Mutations in an antibody Fv designed against dynein light chain roadblock

The target was dynein light chain roadblock: MTPVEETLKRIQSHKGVIGTMVVNAEGIPIRTTLDNSTTVQYAGLLHHLTMKAKSTVRDIDPQNDLTFLRIRSKKHEIMVAPDKEYLLIVIQNPCE

The starting Fv, with its chains written H: and L: and numbered sequentially (target residues have no prefix), was: VH: EVTLKESGPALVKPTQTLTLTCTFSGFSASDFDFAVGWIRQPPGKALEWLANIYYTDKKYYNPSLKNRLTISKDTSKNQVVLTMTNMDPVDTATYYCARVEVLALDVWGQGTMVTVSS VL: DIQMTQSPSSLSASVGDRVTITCLASEDIGYYVAWYQQKPGKAPKLLIYAAHKLHSGVPSRFSGSGSGTDYTLTISSLQPEDFATYYCQQTYSDTGTFGGGTKVEIK

Structure prediction before any mutation:
């Protein structure tokens, strides 16, 4: 069992978690608890956004790195955690 | 090692309901990334996707057959069940179950031949 | 309802030939194509996912390419064990449509 798989199991057990996925450096999902259409949509959009957030953090301070991105909307909260070449993505209800 | 095996009747009469069971090992219906699909192949013809079921119990059906198909899972038995109502001779095919991984069908069962005739 | 038009329906080739099989999607499917190999009497085996990612254990002579609506499976140097039927599948939507298949036969 990999550290990523152990982390996903812990996260998915939390109340309010709708889904989780892991996306590689190319923006391709390699793990998902969600259906095809949701996975495809979220992976593409969030990979693109996170790459921009990473570059913003480094442009402000070249000695810094993005560690966490949180997007809260009316219906959902999306959390993105970069881990080496991978993105761990969690979708949950906003009150959690 | 991941394996899947289909089971069910080899012969079904027209109008009857087909019930197929997919029993798998090497992964679990309680895995957070669990997904299984059903596919059929009439003799000498192309593959046709039927249904998928996910860990979250979300389900999708082939639109041309969706009024005839029901998919469910039994987590305690590590099984997925497909039912198809109102069988017709044109439904004669080999039926496969397969694991869904990275938006593809990465491991397939050996398939089970179902013949629909009187 | 995404249609996958696969061509050719069959082809004849010799060992060592470069073989190209194409699938045309009825709409932009964003690289979400899988390719499968099926030998007579056997279940299909996954070759490629996400249009170009090689599944574990698949020989490097297999490759996938394409974008938008046009996708291609290439076998760079055909081997005796590669005579089989090949299928594409769009994995963009939840209705996972297959192409009609391409039978690769020995010349």
């Amino acid at each position: 069992m990999t550290p990523v798989e152990e982390t996903l199991k812990r996260i998915q057990s939390h109340k309010g978690v709708i889904g989780t996925m892991v996306v590689n450096a190319e923006g391709i999902p390699i793990r998902t608890t969600l259906d095809n259409s949701t996975t495809v949509q979220y992976a593409g959009l969030l990979h693109h956004l996170t790459m921009k957030a990473k570059s913003t953090v480094r442009d402000i301070d070249p000695q810094n790195d993005l560690t966490f991105l949180r997007i809260r909307s009316k219906k959902h909260e999306i959390m993105v955690a970069p881990d080496k070449e991978y993105l761990l993505i969690v979708i949950q209800n906003p009150c959690e | 090692e991941v394996t899947l095996k289909e089971s069910g009747p080899a012969l079904v009469k027209p109008t009857q309901t087909l019930t197929l069971t997919c029993t798998f090992s090497g992964f679990s219906a309680s895995d957070f990334d669990f997904a299984v699909g059903w596919i059929r192949q009439p003799p000498g013809k192309a593959l046709e996707w039927l249904a998928n079921i996910y860990y979250t119990d979300k389900k999708y059906y082939n639109p041309s057959l969706k009024n005839r198909l029901t998919i469910s899972k039994d987590t305690s038995k590590n099984q997925v069940v497909l039912t198809m109502t109102n069988m017709d001779p044109v439904d004669t095919a080999t039926y496969y179950c397969a694991r869904v991984e990275v938006l593809a069908l990465d491991v397939w069962g050996q398939g089970t031949m179902v013949t629909v005739s009187s | 309802d995404i249609q996958m038009t696969q061509s050719p329906s069959s082809l004849s080739a010799s060992v060592g030939d470069r073989v190209t099989i194409t699938c045309l999607a009825s709409e932009d499917i964003g690289y979400y194509v899988a390719w499968y190999q099926q030998k007579p009497g056997k279940a299909p085996k996954l070759l490629i996912y996400a249009a170009h990612k090689l599944h574990s254990g698949v020989p490097s002579r297999f490759s996938g390419s394409g974008s938008g609506t046009d996708y291609t499976l290439t076998i760079s140097s055909l081997q005796p064990e590669d005579f089989a039927t090949y299928y594409c599948q769009q994995t963009y939507s939840d209705t996972g449509t297959f192409g009609g298949g391409t039978k690769v036969e020995i010349k």

All structures and effects on binding described here were predicted by computation, and none was measured.

The first variant, H:L103A in CDR-H3, was expected to reduce affinity. Leucine had rested against P29, N36 and T39, and with alanine the complex could not be modelled reliably. A methyl group was probably too small to cover this patch.

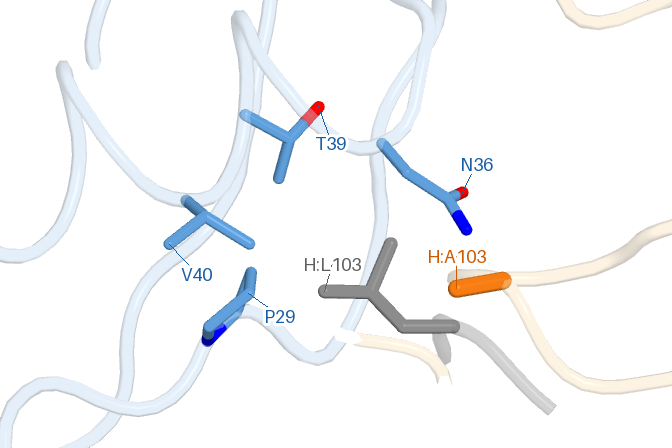
H:L103A is shown near P29, N36, T39 and V40, with the old side chain gray, the new one orange and target residues blue. Here and below, any dashes link polar atoms that lie close in one sampled model; some don't hold up in repeat predictions, and the text doesn't count them.

H:F32Y in CDR-H1 improved predicted binding and was kept. Phenylalanine had touched L8, K9, Q12 and T33, whereas tyrosine touched only Q12. Its hydroxyl may have suited this partly polar helix surface, but the contacts did not explain the gain.

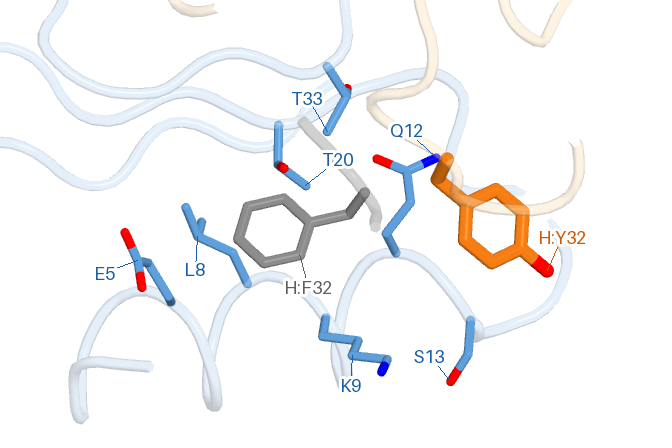
H:F32Y is shown with L8, K9, Q12, S13 and T33.

H:L103I was predicted to be harmful. Both isomers lay against N36 and T39, so the contacts offered no explanation. Isoleucine branches closer to the backbone and perhaps fitted less comfortably.

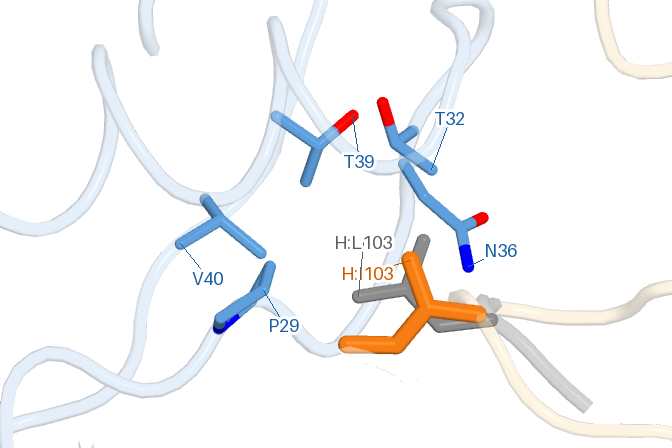
H:L103I is shown with P29, N36 and T39.

The next variant combined H:Y60H in CDR-H2 with L:S93T, L:D94N and L:G96L in CDR-L3. It was expected to enhance affinity, and all four mutations were carried forward. H:H60 preserved tyrosine's packing and hydrogen bond with D35. L:N94 replaced a negative charge beside D35 with a hydrogen bond to it, while still bonding to S37 and the backbone of N36 and S37. L:T93 lost serine's backbone hydrogen bond to N36, and L:L96 only grazed that residue. Elsewhere, the H:L103 backbone gained a hydrogen bond to N36, and H:D33 lost contact with T33. No single mutation could be credited.

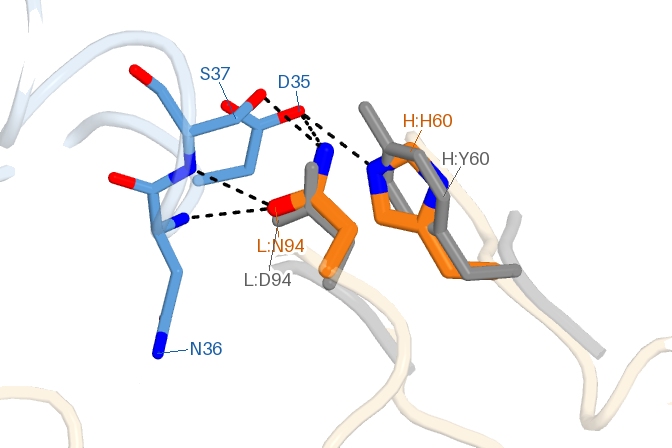
L:D94N and H:Y60H are shown with D35, N36 and S37.

With H:D33Y in CDR-H1, predicted binding was essentially unchanged, and aspartate stayed. Tyrosine gave up the salt bridge to R31 but packed against L8, R31, T32 and T33 and hydrogen-bonded to T20. The gains and the loss apparently balanced.

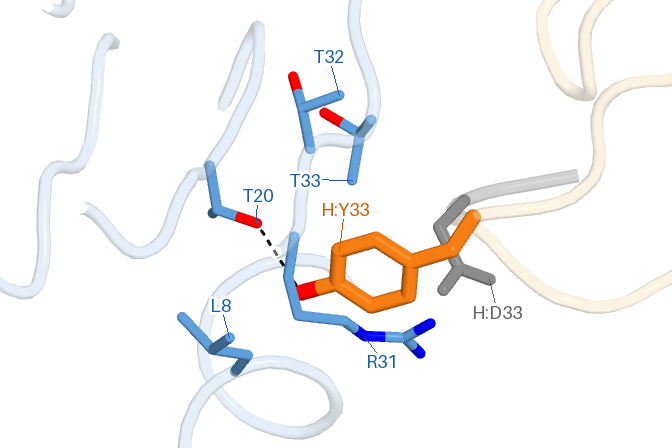
H:D33Y is shown with L8, T20, R31, T32 and T33.

L:N94T was expected to reduce affinity sharply. Asparagine had hydrogen-bonded to D35, N36 and S37, where a target loop entered a helix, and the threonine variant gave no dependable model of the complex. The shorter, branched side chain probably could not reach the same partners.

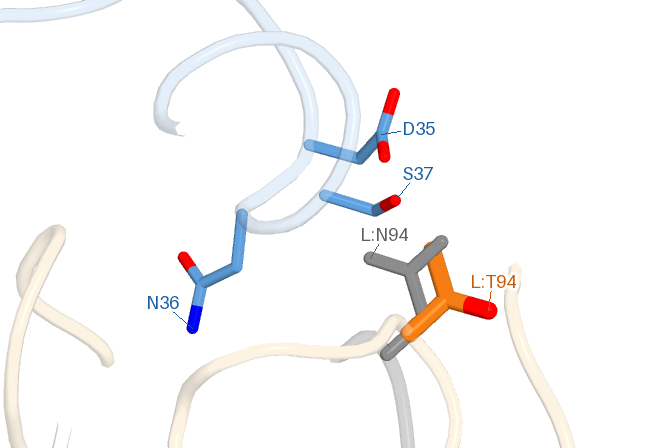
L:N94T is shown with D35, N36 and S37.

H:Y54N in CDR-H2 was predicted to be very harmful. Tyrosine had covered L34 and D35 and hydrogen-bonded to N36, while asparagine made no lasting contact, presumably for lack of reach. The H:L103 backbone bond to N36 and the packing of L:K53 against I28 also disappeared.

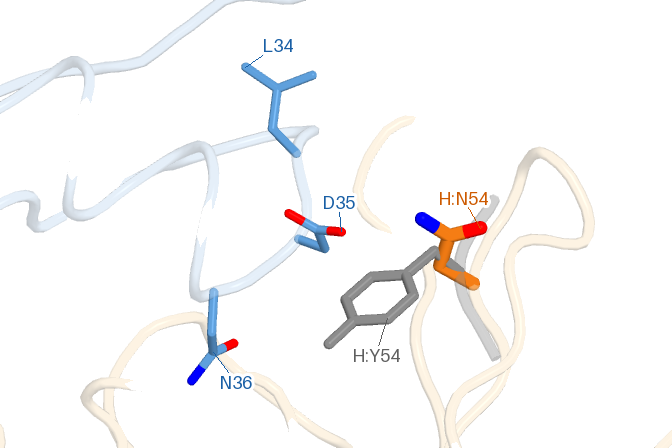
H:Y54N is shown with L34, D35 and N36.

H:A104Q in CDR-H3 was predicted to be helpful and joined the best design so far. Neither residue touched the target consistently, so the effect was probably indirect, perhaps through loop shape. Nearby H:V102 gained packing against P29 and T32. H:D33 exchanged its R31 salt bridge for contact with T33, and H:Y54 lost its L34 contact and its hydrogen bond to N36.

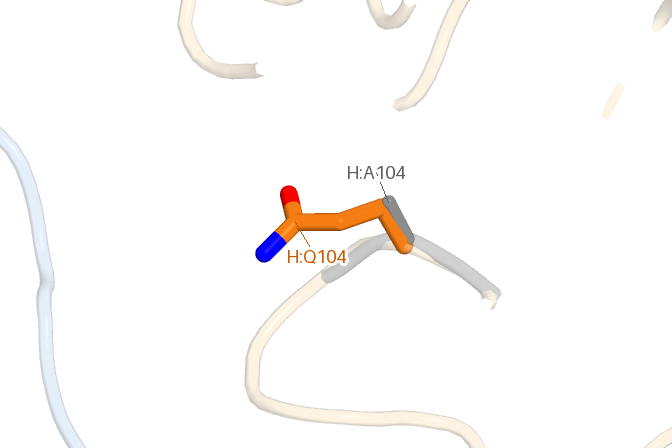
H:A104Q is shown with no target residue close enough to draw.

Predicted binding was reduced by H:Y32T. Tyrosine by then lay against Q12 and S13, whereas threonine reached only Q12, and H:D33 lost its contact with T33. Since phenylalanine had also been less favorable, both the ring and its hydroxyl seemed useful.

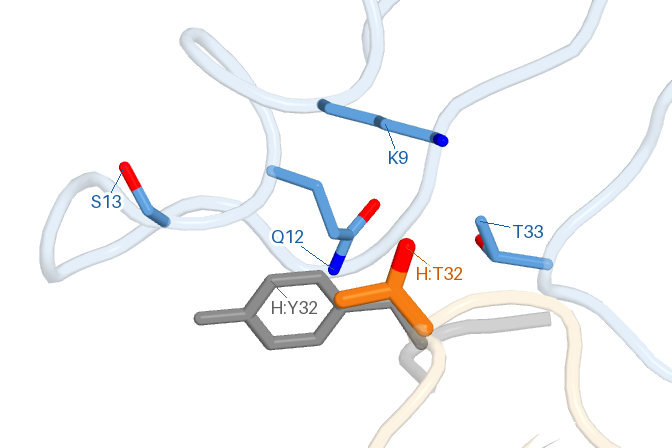
H:Y32T is shown with K9, Q12, S13 and T33.

Together, H:Y54L, H:L103F, L:K53E and L:T91M greatly reduced predicted binding. H:L54 still touched D35, H:F103 added P29 and V40 to leucine's packing partners, and L:M91 in CDR-L3 retained the backbone hydrogen bond to N36. In CDR-L2, however, L:E53 lost lysine's salt bridge to E26 and its contact with I28. The links from L:A50 to I28, L:H52 to E26 and H:D33 to T33 also vanished. Repulsion between L:E53 and E26 was a plausible cause, but could not be separated from the other changes.

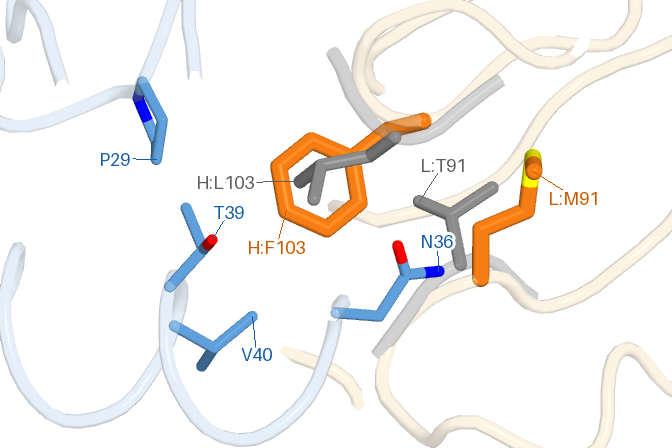
H:L103F and L:T91M are shown with P29, N36, T39 and V40.

L:H52K in CDR-L2 was predicted to be harmless but offered no advantage and was not kept. A hydrogen bond to E26 became a salt bridge, and H:D33 regained its salt bridge to R31. The cost of stripping water from these charges may have offset their attraction.

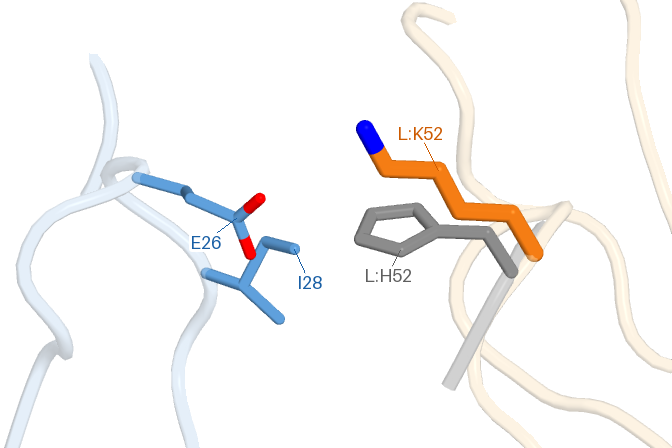
L:H52K is shown with E26 and I28.

A variant carrying H:Y32F, H:H60Y, H:E101D and L:N94D was expected to reduce affinity. H:F32 lost contact with S13, H:Y60 kept the hydrogen bond to D35, and L:D94 returned a negative charge beside D35. Neither acid at H:101 in CDR-H3 held a target contact. N36 gained hydrogen bonds with H:Y54 and the L:T93 backbone but lost its bond with the H:L103 backbone. Undoing H:F32Y probably contributed, although this combination did not isolate it.

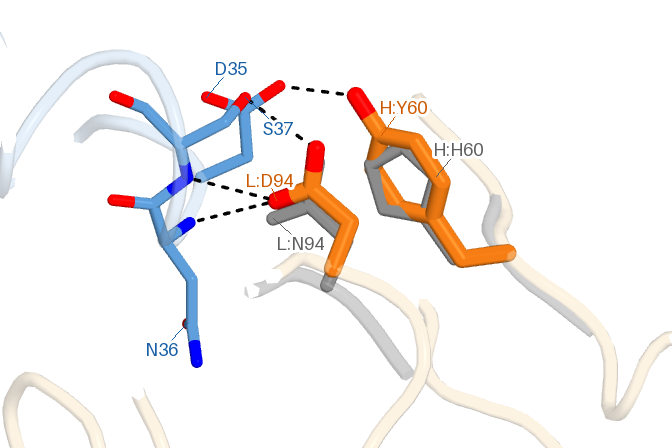
L:N94D and H:H60Y are shown with D35, N36 and S37.

H:V36A in CDR-H1 left predicted binding about the same, and valine was retained. Neither side chain engaged the target, which probably explained the tolerance.

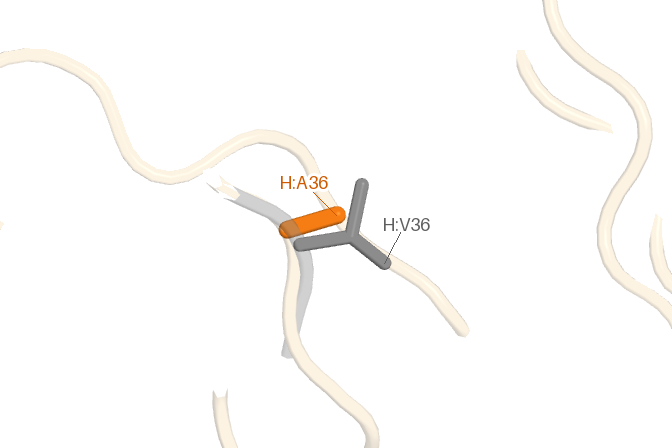
H:V36A is shown with no target residue close enough to draw.

The combination of H:Y54E, L:Y32F, L:Y92A and L:N94P was predicted to be very harmful. Previously, H:Y54 had touched D35, L:Y32 in CDR-L1 had covered P29 and V40, and L:Y92 in CDR-L3 had met V40. The variant could not be placed reliably on the target, so its contacts were unknown. Glutamate might have repelled D35, and proline could not have supplied asparagine's side-chain hydrogen bonds, but the individual effects were unresolved.

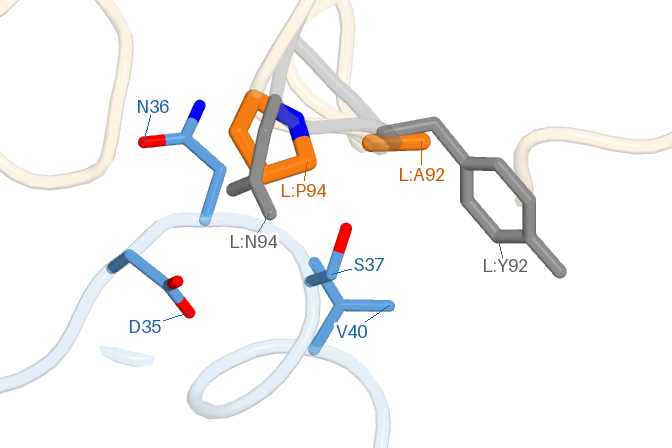
L:N94P and L:Y92A are shown with D35, N36, S37 and V40, with the variant laid onto the earlier design's pose.

H:Y54N, tried again with H:Q104 present, greatly reduced predicted binding. Asparagine lost the packing against D35 and merely brushed T33, while H:D33 lost its T33 contact and L:N94 lost a backbone hydrogen bond to S37. Tyrosine no longer bonded to N36 in this background, which suggested that the ring itself mattered.

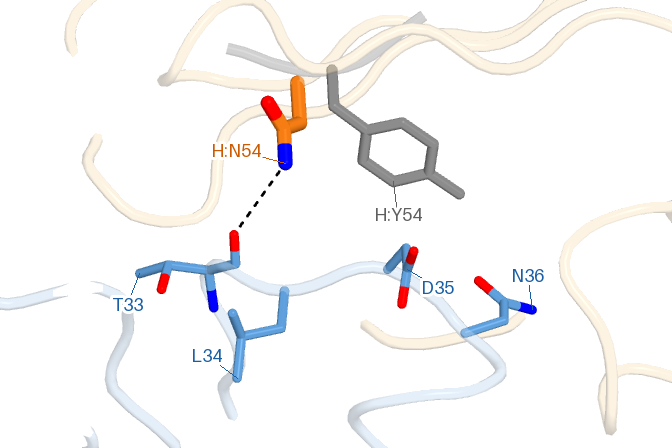
H:Y54N is shown with T33, L34, D35 and N36.

L:N94D alone was expected to leave affinity about unchanged, and asparagine stayed. Aspartate lost the hydrogen bond to D35 and placed a like charge beside it, yet kept its packing and its bonds to S37 and the backbone of N36 and S37. Given the threonine result, shape and hydrogen bonding to the start of the helix seemed more important than charge. Charge removal alone was therefore unlikely to explain the earlier gain from four mutations.

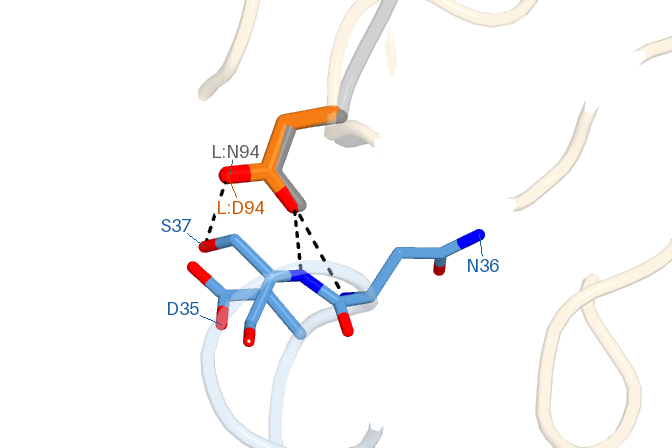
L:N94D is shown with D35, N36 and S37.

The best design overall carried H:F32Y, H:Y60H, H:A104Q, L:S93T, L:D94N and L:G96L. Its predicted binding was greatly improved over the start, and its interface was modelled with confidence.

Its sequence was: VH: EVTLKESGPALVKPTQTLTLTCTFSGFSASDYDFAVGWIRQPPGKALEWLANIYYTDKKHYNPSLKNRLTISKDTSKNQVVLTMTNMDPVDTATYYCARVEVLQLDVWGQGTMVTVSS VL: DIQMTQSPSSLSASVGDRVTITCLASEDIGYYVAWYQQKPGKAPKLLIYAAHKLHSGVPSRFSGSGSGTDYTLTISSLQPEDFATYYCQQTYTNTLTFGGGTKVEIK

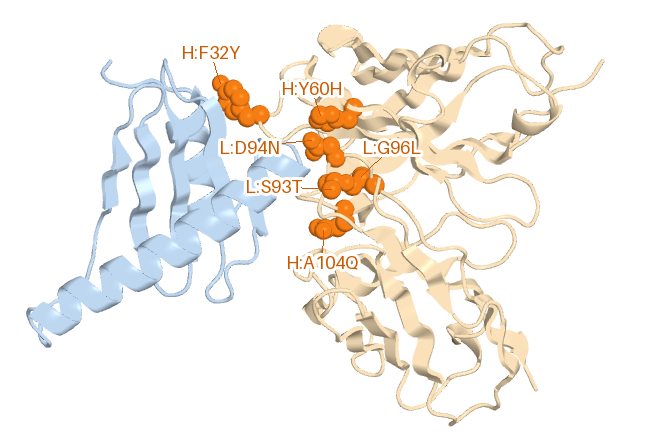
The final complex is shown with the target pale blue, the binder pale orange and the side chains that differ from the start as orange spheres.

The predictions favored a binder that surrounded D35, N36 and S37, using tyrosine at H:54, leucine at H:103 and asparagine or aspartate at L:94. H:K58 and H:H60 supplied polar partners for D35, and the L:T91 backbone did so for N36. Tyrosine was preferred at H:32, facing Q12 and S13, and glutamine at H:104, apparently for an indirect effect. H:V102, L:Y32 and L:Y92 covered the nonpolar surface of P29, I30 and V40, and L:K53 paired with E26, although none was tested alone.

The predictions disfavored replacing tyrosine with a small polar residue at H:32 or H:54, alanine or isoleucine at H:103, and threonine at L:94. Glutamate at H:54 or L:53 and proline at L:94 were suspect, but only from combined mutations. Extra packing at H:33 or a salt bridge from L:52 brought no predicted gain, so side-chain fit at the main positions appeared to matter more than added contacts.